Designing an antibody Fv against an Asp23/Gls24 family protein

The starting antibody covers a largely helical surface, and an adjoining loop, on the Asp23/Gls24 family envelope stress response protein of Mycoplasmopsis gallinacea. Hydrophobic side chains there lie among charged ones.

Target sequence: MNSITISNNKILTYVVEESALFDAINIAIKQIKYVRLIGEPRLSFDDSKSNLQIYLSIKINTKNEGIDSFDVLKEVVSSVEKACSFLIDQKPINVQVVVLDNN

Starting design: VH: EVQLLESGGGLVQPGGSLRLSCAASGFLVELRGMNWVRQAPGKGLEWVSSISGRGGYTYYADSLKGRFTISRDNSKNTLYLQMNSLRAEDTAVYYCARQRSTYFDIWGQGTLVTVSS VL: QSVLTQPPSASGTPGQRVTISCTGTSSNINMGDDVSWYQQLPGTAPKLLIYGGNIRASGVPNRFSGSKSGTSASLAISGLRSEDFADYYCGTADLSLLRFVFGGGTRLEIK

Co-folded model of the target and the binder:
């Protein structure tokens, strides 16, 4: 899970940006029908913090409404990418999704 | 040294168009979120638009109703705001601002846009 | 429409401490709690003072401090000086709408 590292301004700055990314991701997914985020997002930064990878575990339940689960998944990826791009200075975002229950 | 310099403001009639420029130095605009913020005379700050550094995603205040377009030219290291169908209520000083996360760390001096007959 | 509420004015005398509040709306669409504060001296552009609710920007004196709790934030200025006469704005991101918002601003008078 989250490692706890406490230091001066650099760690404080990192936690603030990570917290905003967590909020952006959670809010973006909550706005999408038929989807629940399971657990918390996991973020992976390279040493330069120039490449952000986002790992999500979701459940998709279309409730027999004829909705294509792949279209829901694409909406998840694009919505998370747009929400995170609102906050991030650099480099591509890579959203990797594990679908736990495919209805 | 990091600096932002707006230009292109002036007097324009209602319904007219104007393009604002924001020349950046000391950093590459393609690598940072860039924003326009305006301030009507005697009023507070109002965020207008943002363009992300990565992927070029754009974001707009609802009050613009699709009349404004944010863009950039990376070869000139310059941010733009295209303003169409201008109205009297668009009269303001327009600032460009460099973004980091949820805040604006560097601001330009502003350029005045006056929309009047 | 303002999502962030600030008092329109505040005042103090040199050497005193003043606090300016910034209150967000309580709703299911939560505004981020990463509040920033900007100083705008008369006739000038805004300048960042505080980000992340309580972190001073580079070059900002330590007599400026920020605090936050839930949907509320405060800017405190201790040891007031005549050069602190300015308008002060709080700002945050609305992560549900992917927009930035500012408070209405607080005019600080030094008497």
């Amino acid at each position: 899970m989250n490692s706890i590292t406490i230091s001066n301004n650099k760690i404080l700055t990192y936690v603030v940006e990570e917290s905003a990314l967590f909020d952006a991701i959670n809010i973006a997914i909550k706005q999408i029908k038929y989807v629940r985020l399971i657990g918390e997002p996991r973020l992976s930064f390279d040493d330069s913090k120039s490449n952000l990878q986002i790992y999500l575990s979701i459940k998709i339940n279309t409730k027999n409404e004829g909705i294509d689960s792949f279209d829901v998944l694409k909406e998840v990826v694009s919505s998370v990418e747009k929400a995170c791009s609102f906050l991030i200075d650099q480099k591509p975002i890579n959203v990797q999704v594990v679908v736990l229950d495919n209805n | 040294e990091v600096q932002l310099l707006e230009s292109g403001g002036g007097l324009v009639q209602p319904g007219g168009s104007l393009r604002l420029s924001c020349a950046a130095s000391g950093f590459l605009v393609e690598l940072r979120g860039m924003n326009w913020v305006r301030q009507a005379p005697g009023k507070g700050l109002e965020w207008v638009s943002s363009i992300s550094g990565r992927g070029g995603y754009t974001y707009y205040a609802d009050s613009l109703k699709g009349r404004f377009t944010i863009s950039r030219d990376n070869s000139k290291n310059t941010l733009y705001l295209q303003m169409n169908s201008l109205r009297a209520e668009d009269t303001a000083v327009y600032y460009c601002a460099r973004q980091r996360s949820t805040y604006f760390d560097i601001w330009g001096q502003g350029t005045l846009v006056t929309v009047s007959s | 429409q303002s999502v962030l509420t600030q008092p329109p004015s505040a005042s103090g005398t040199p050497g005193q401490r003043v606090t300016i509040s910034c209150t967000g709306t309580s709703s299911n669409i939560n505004m981020g709690d990463d509040v920033s504060w900007y100083q705008q001296l008369p006739g000038t552009a805004p300048k960042l003072l505080i980000y992340g609710g309580n972190i001073r920007a580079s070059g900002v004196p330590n007599r400026f401090s920020g605090s936050k709790s839930g949907t509320s934030a405060s800017l405190a200025i201790s040891g007031l000086r005549s050069e602190d006469f300015a308008d002060y704005y709080c700002g945050t991101a609305d992560l549900s709408l992917l927009r930035f918002v500012f408070g209405g601003g607080t005019r600080l008078e030094i008497k």

All structures and binding effects here are computed, and experiments would be needed to confirm them. Numbering runs sequentially along each chain, not by an antibody scheme. Each trial alters the reference, the best design so far.

Trial 1. What does heavy-chain G53E + light-chain A93Y + light-chain S96N do?

Prediction: It ranks far worse, with no reliable pose. In the reference, heavy-chain Gly53 grazes target Asp89 and light-chain Ala93 grazes target Phe86. Charge repulsion or crowding is plausible, but no single substitution can be blamed.

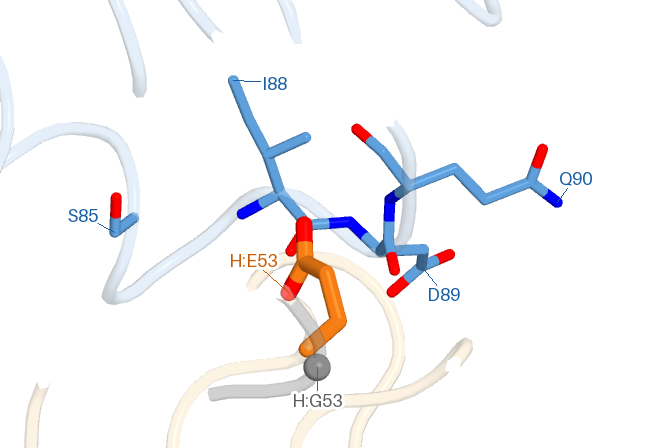
Heavy-chain G53E laid onto the reference pose near target Asp89, with the old side chain gray, the new one orange and target residues blue. Here and below, any dashes link polar atoms that lie close in one sampled model; some don't hold up in repeat predictions, and the text doesn't count them.

Trial 2. How does light-chain L95M + S96N fare in CDR-L3?

Prediction: A much weaker binder is expected. Met95 keeps the leucine's contacts with target Ala24, Phe86 and Leu87 but loses Asp23. Asn96 rests against target Ile27 and lacks the backbone hydrogen bond that Ser96 makes to Gln31, which may help anchor this loop.

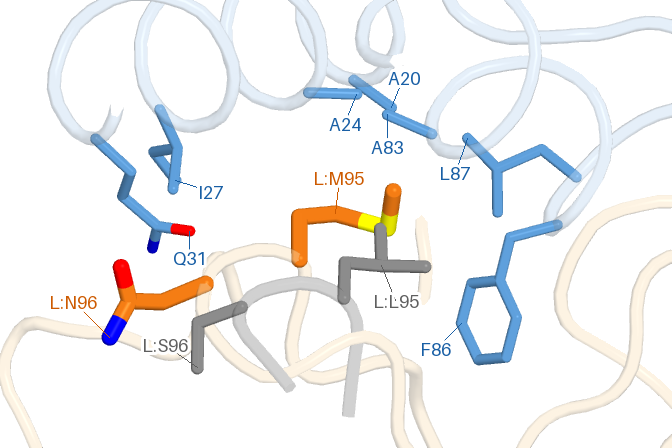
Light-chain L95M + S96N near target Ala24, Ile27, Gln31 and Phe86.

Trial 3. What follows from heavy-chain R100G + light-chain R99Y?

Prediction: The pair comes out far behind and cannot be placed with confidence. Glycine cannot make the salt bridge from heavy-chain Arg100, in CDR-H3, to target Glu17. The light-chain substitution, at the edge of target Phe86, may also contribute.

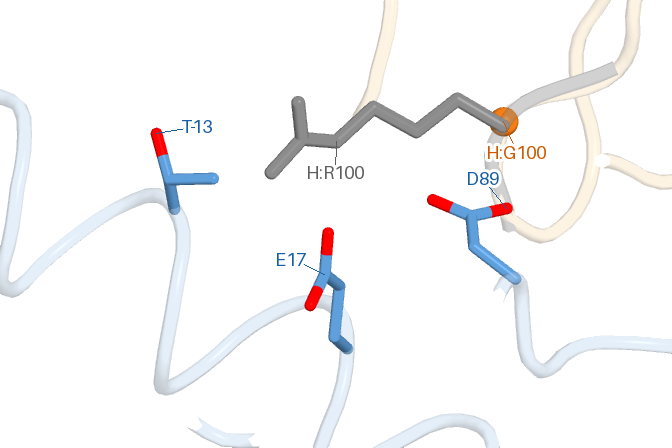
Heavy-chain R100G laid onto the reference pose near target Thr13, Glu17 and Asp89.

Trial 4. What about heavy-chain Y59V + light-chain N30M?

Prediction: It ranks worse. Heavy-chain Tyr59, in CDR-H2, lies against target Lys82 and Phe86 and hydrogen-bonds to their backbones. The short, nonpolar valine does neither, which probably outweighs new packing elsewhere. Light-chain position 30 makes no lasting contact either way.

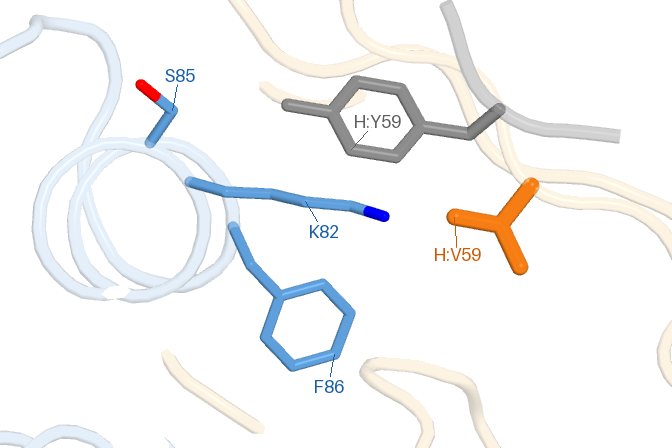
Heavy-chain Y59V beside target Lys82, Ser85 and Phe86.

Trial 5. How does heavy-chain G53S + heavy-chain Y57R + light-chain F100L compare?

Prediction: The combination is predicted to destabilize the complex greatly. Heavy-chain Ser53 gains hydrogen bonds to target Asp89, and light-chain Leu100 still meets Phe86, but the pose moves. Heavy-chain Arg57 only brushes target Ser85, while heavy-chain Arg32 loses its salt bridge to Asp89 and heavy-chain Tyr59 its bond to Phe86. The new bonds apparently cannot repay the disruption.

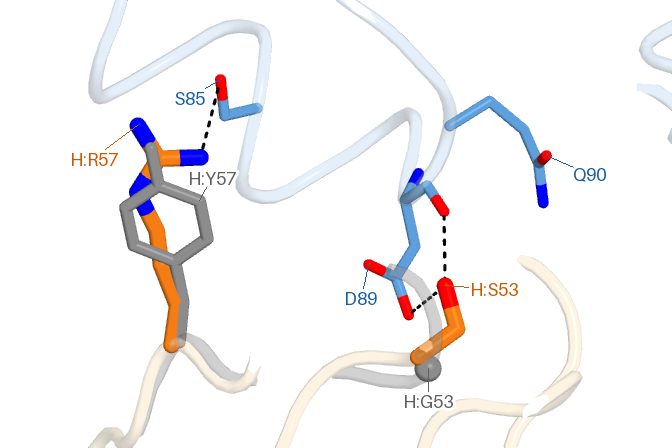
Heavy-chain G53S + Y57R near target Ser85 and Asp89, with the old binder laid onto the new pose.

Trial 6. What does heavy-chain Y57R + light-chain I55L do?

Prediction: It ranks better and becomes the reference. Heavy-chain Arg57 lies along target Lys82 and Ser85, as the tyrosine does. In CDR-L2, light-chain Leu55 turns a glancing contact with target Leu12 into packing, and nearby light-chain Tyr51 gains a hydrogen bond to Thr13. Either substitution could account for the gain, and Y57R alone seems unlikely to explain trial 5.

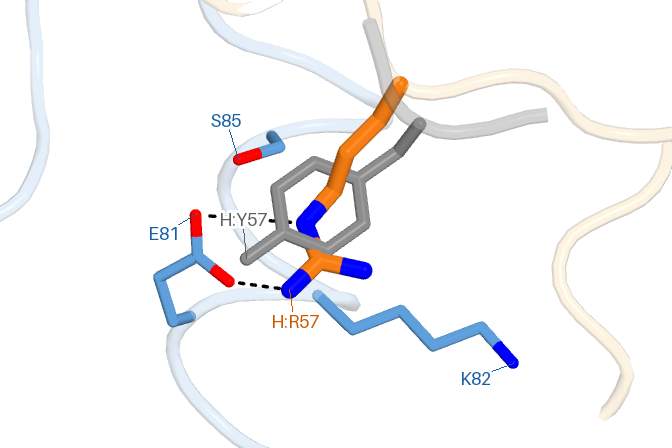
Heavy-chain Y57R beside target Glu81, Lys82 and Ser85.

Trial 7. Where does light-chain D33E + R99Y rank?

Prediction: It ranks far worse, without a dependable pose. Neither original residue has much contact with the target, so the contacts offer no explanation. R99Y is shared with trial 3, making it a suspect, though it is never tested alone.

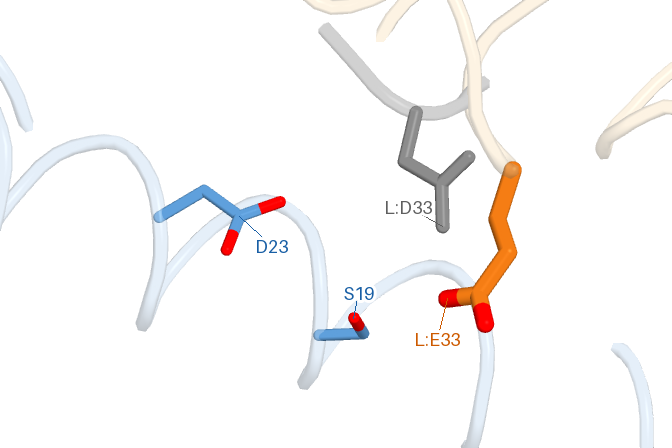
Light-chain D33E laid onto the reference pose near target Ser19 and Asp23.

Trial 8. What happens with heavy-chain S101H + light-chain L55T?

Prediction: This is expected to be a far weaker binder. Heavy-chain His101 adds a hydrogen bond to target Glu17. However, the smaller, more polar light-chain Thr55 lets go of target Leu12, and light-chain Tyr51 loses Thr13, suggesting that this patch needs a hydrophobic partner.

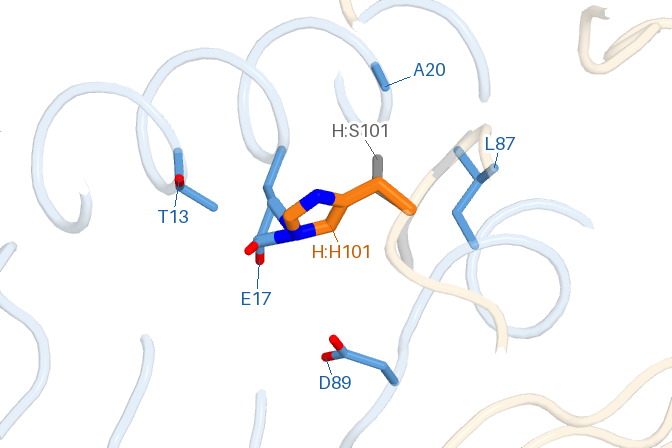
Heavy-chain S101H near target Glu17, Ala20 and Leu87.

Trial 9. How does light-chain D34Y + S96A fare?

Prediction: It comes out ahead, and both substitutions are carried forward. Asp34, in CDR-L1, has no lasting contact, whereas Tyr34 covers target Val16, Ser19, Ala20 and Asp23. It also hydrogen-bonds to Asp23 and the backbones of Ser19 and Ala20. Light-chain Ala96 keeps the backbone bond to target Gln31, which needs no serine hydroxyl. The new contacts may explain the gain, but the two effects are not separated.

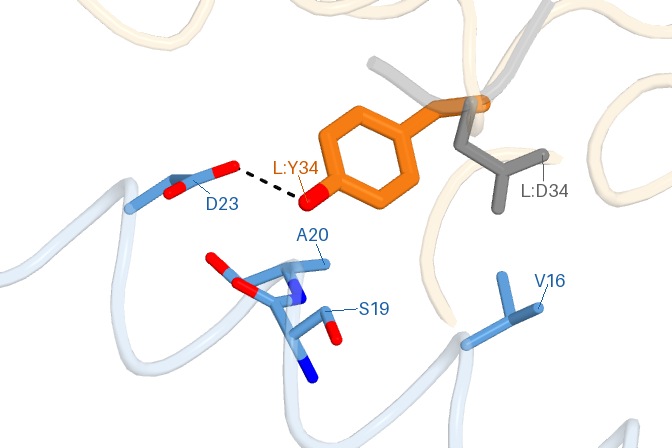
Light-chain D34Y beside target Val16, Ser19, Ala20 and Asp23.

Trial 10. What about heavy-chain R100L + light-chain G52V + light-chain F100V?

Prediction: A large destabilization is predicted. Uncharged heavy-chain Leu100 forfeits the salt bridge to target Glu17, light-chain Val100 scarcely reaches Phe86, and light-chain Val52 finds no steady partner. The pose also shifts, so the cost may be spread across several sites.

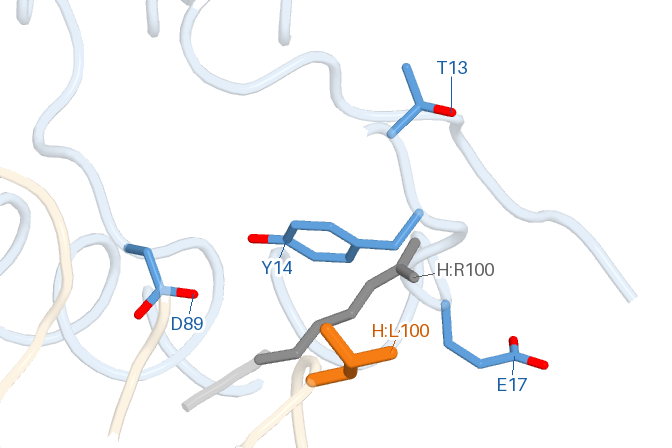
Heavy-chain R100L near target Thr13, Tyr14, Glu17 and Asp89.

Trial 11. What does heavy-chain S52T + T102I do?

Prediction: It ranks worse. Both positions gain contacts, Thr52 with target Asp89 and Ile102 with target Ile27 and Leu87. Yet the binder repositions, and heavy-chain Arg32 and Arg57 lose their salt bridges to target Asp89 and Glu81. Local gains seem to come at the expense of the overall fit.

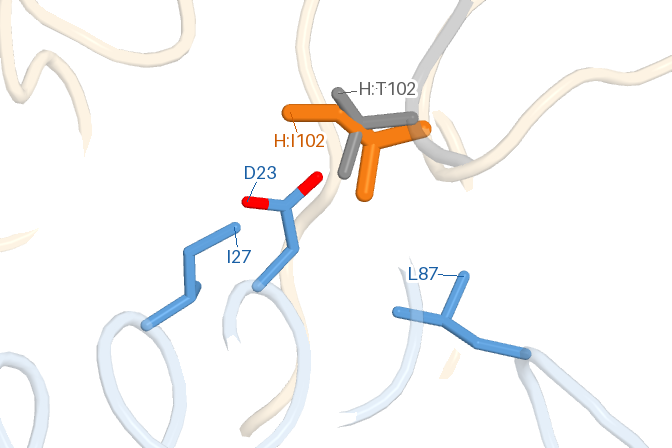
Heavy-chain T102I near target Ile27 and Leu87, with the old binder laid onto the new pose.

Trial 12. How does heavy-chain R32H + light-chain Y51F + light-chain L98V compare?

Prediction: The variant comes out behind. Heavy-chain His32 lacks the salt bridge to target Asp89. Light-chain Phe51, a framework residue, has no hydroxyl to bond with target Asn9 and Thr13. The shorter light-chain Val98 keeps target Phe86 but loses Lys82 and Ala83. Any of these losses could matter.

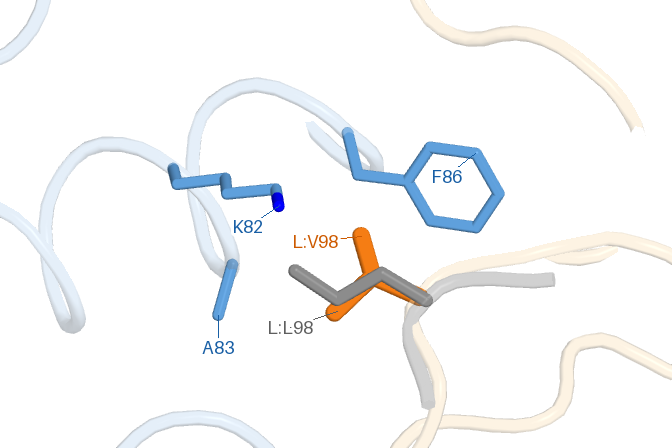
Light-chain L98V beside target Lys82, Ala83 and Phe86.

Trial 13. What follows from heavy-chain R54G + light-chain L55I?

Prediction: It ranks about level, and the reference stays. Heavy-chain Arg54 only skims target Asp89 and Pro92, so glycine probably gives up little. Light-chain Ile55 maintains the packing against target Leu12 and also reaches Asn9.

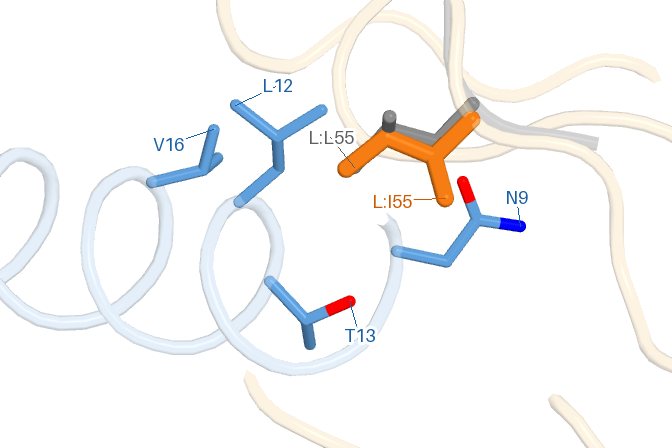
Light-chain L55I near target Asn9, Leu12, Thr13 and Val16.

Trial 14. What happens with heavy-chain R32K + heavy-chain G55S + light-chain L55I?

Prediction: The set is predicted to stabilize the complex and becomes the reference. Heavy-chain Lys32, in CDR-H1, gives up the salt bridge to target Asp89, heavy-chain Ser55 brushes Ser85 and Lys91, and light-chain Ile55 holds Leu12. Elsewhere, heavy-chain Tyr103 gains a hydrogen bond to target Glu17. These contacts do not clearly explain the gain, but the lost salt bridge appears dispensable.

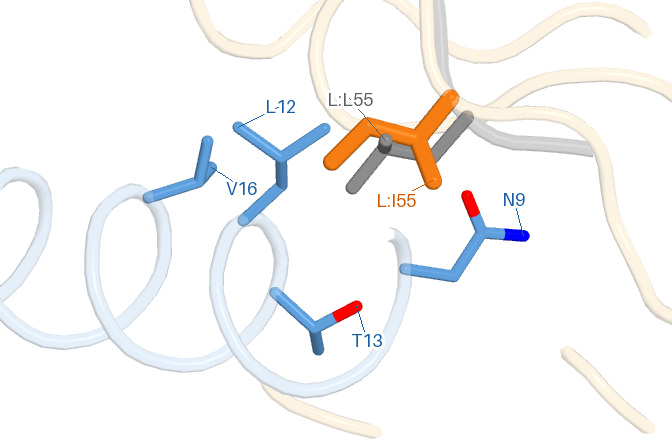
Light-chain L55I with target Asn9, Leu12, Thr13 and Val16.

Trial 15. Where does light-chain Y34F + I55L rank?

Prediction: It ranks worse. Phe34 covers the same target residues as Tyr34 but loses the hydrogen bonds to Ser19, Ala20 and Asp23. Light-chain Leu55 still meets target Leu12, so the missing hydroxyl is a plausible cause, although heavy-chain Gly33 also loses its backbone bond to Asp89.

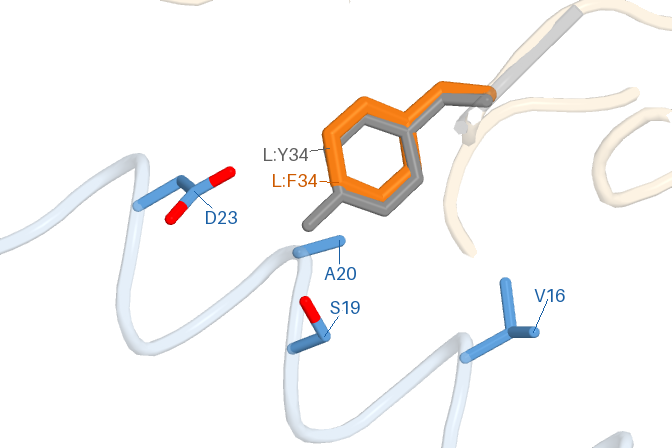
Light-chain Y34F beside target Val16, Ser19, Ala20 and Asp23.

The best design overall comes from trial 14. It carries heavy-chain R32K + G55S + Y57R and light-chain D34Y + S96A, with light-chain position 55 back at isoleucine. It ranks far better than the start, and its interface is predicted with confidence.

Final design: VH: EVQLLESGGGLVQPGGSLRLSCAASGFLVELKGMNWVRQAPGKGLEWVSSISGRSGRTYYADSLKGRFTISRDNSKNTLYLQMNSLRAEDTAVYYCARQRSTYFDIWGQGTLVTVSS VL: QSVLTQPPSASGTPGQRVTISCTGTSSNINMGDYVSWYQQLPGTAPKLLIYGGNIRASGVPNRFSGSKSGTSASLAISGLRSEDFADYYCGTADLALLRFVFGGGTRLEIK

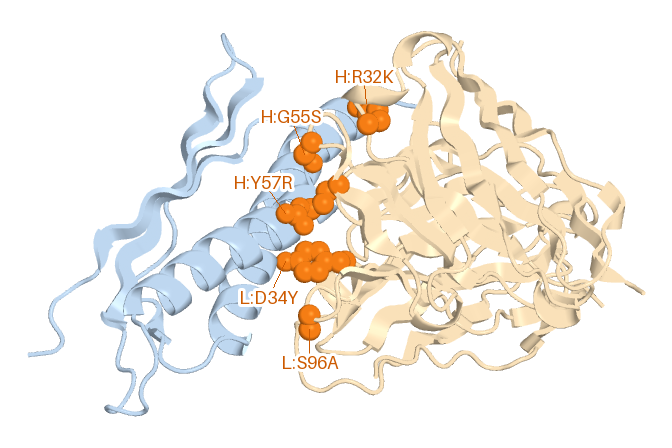
The final complex, with the target pale blue, the binder pale orange and side chains that differ from the start as orange spheres.

The predictions favor surrounding target Phe86 with large hydrophobic side chains: light-chain Leu95, Leu98 and Phe100, plus heavy-chain Tyr59, which also bonds to the target backbone. They favor a positive charge facing target Glu17, supplied by heavy-chain Arg100, and tyrosines that both pack and hydrogen-bond at light-chain positions 34 and 51. Leucine or isoleucine at light-chain position 55 suits target Leu12, and a small residue at light-chain position 96 preserves the backbone bond to target Gln31.

Designs rank lower when they shorten these hydrophobic side chains, remove that charge or those hydroxyls, carry light-chain S96N or R99Y, or gain contacts while displacing the pose. Because every trial combines substitutions, each preference remains an inference.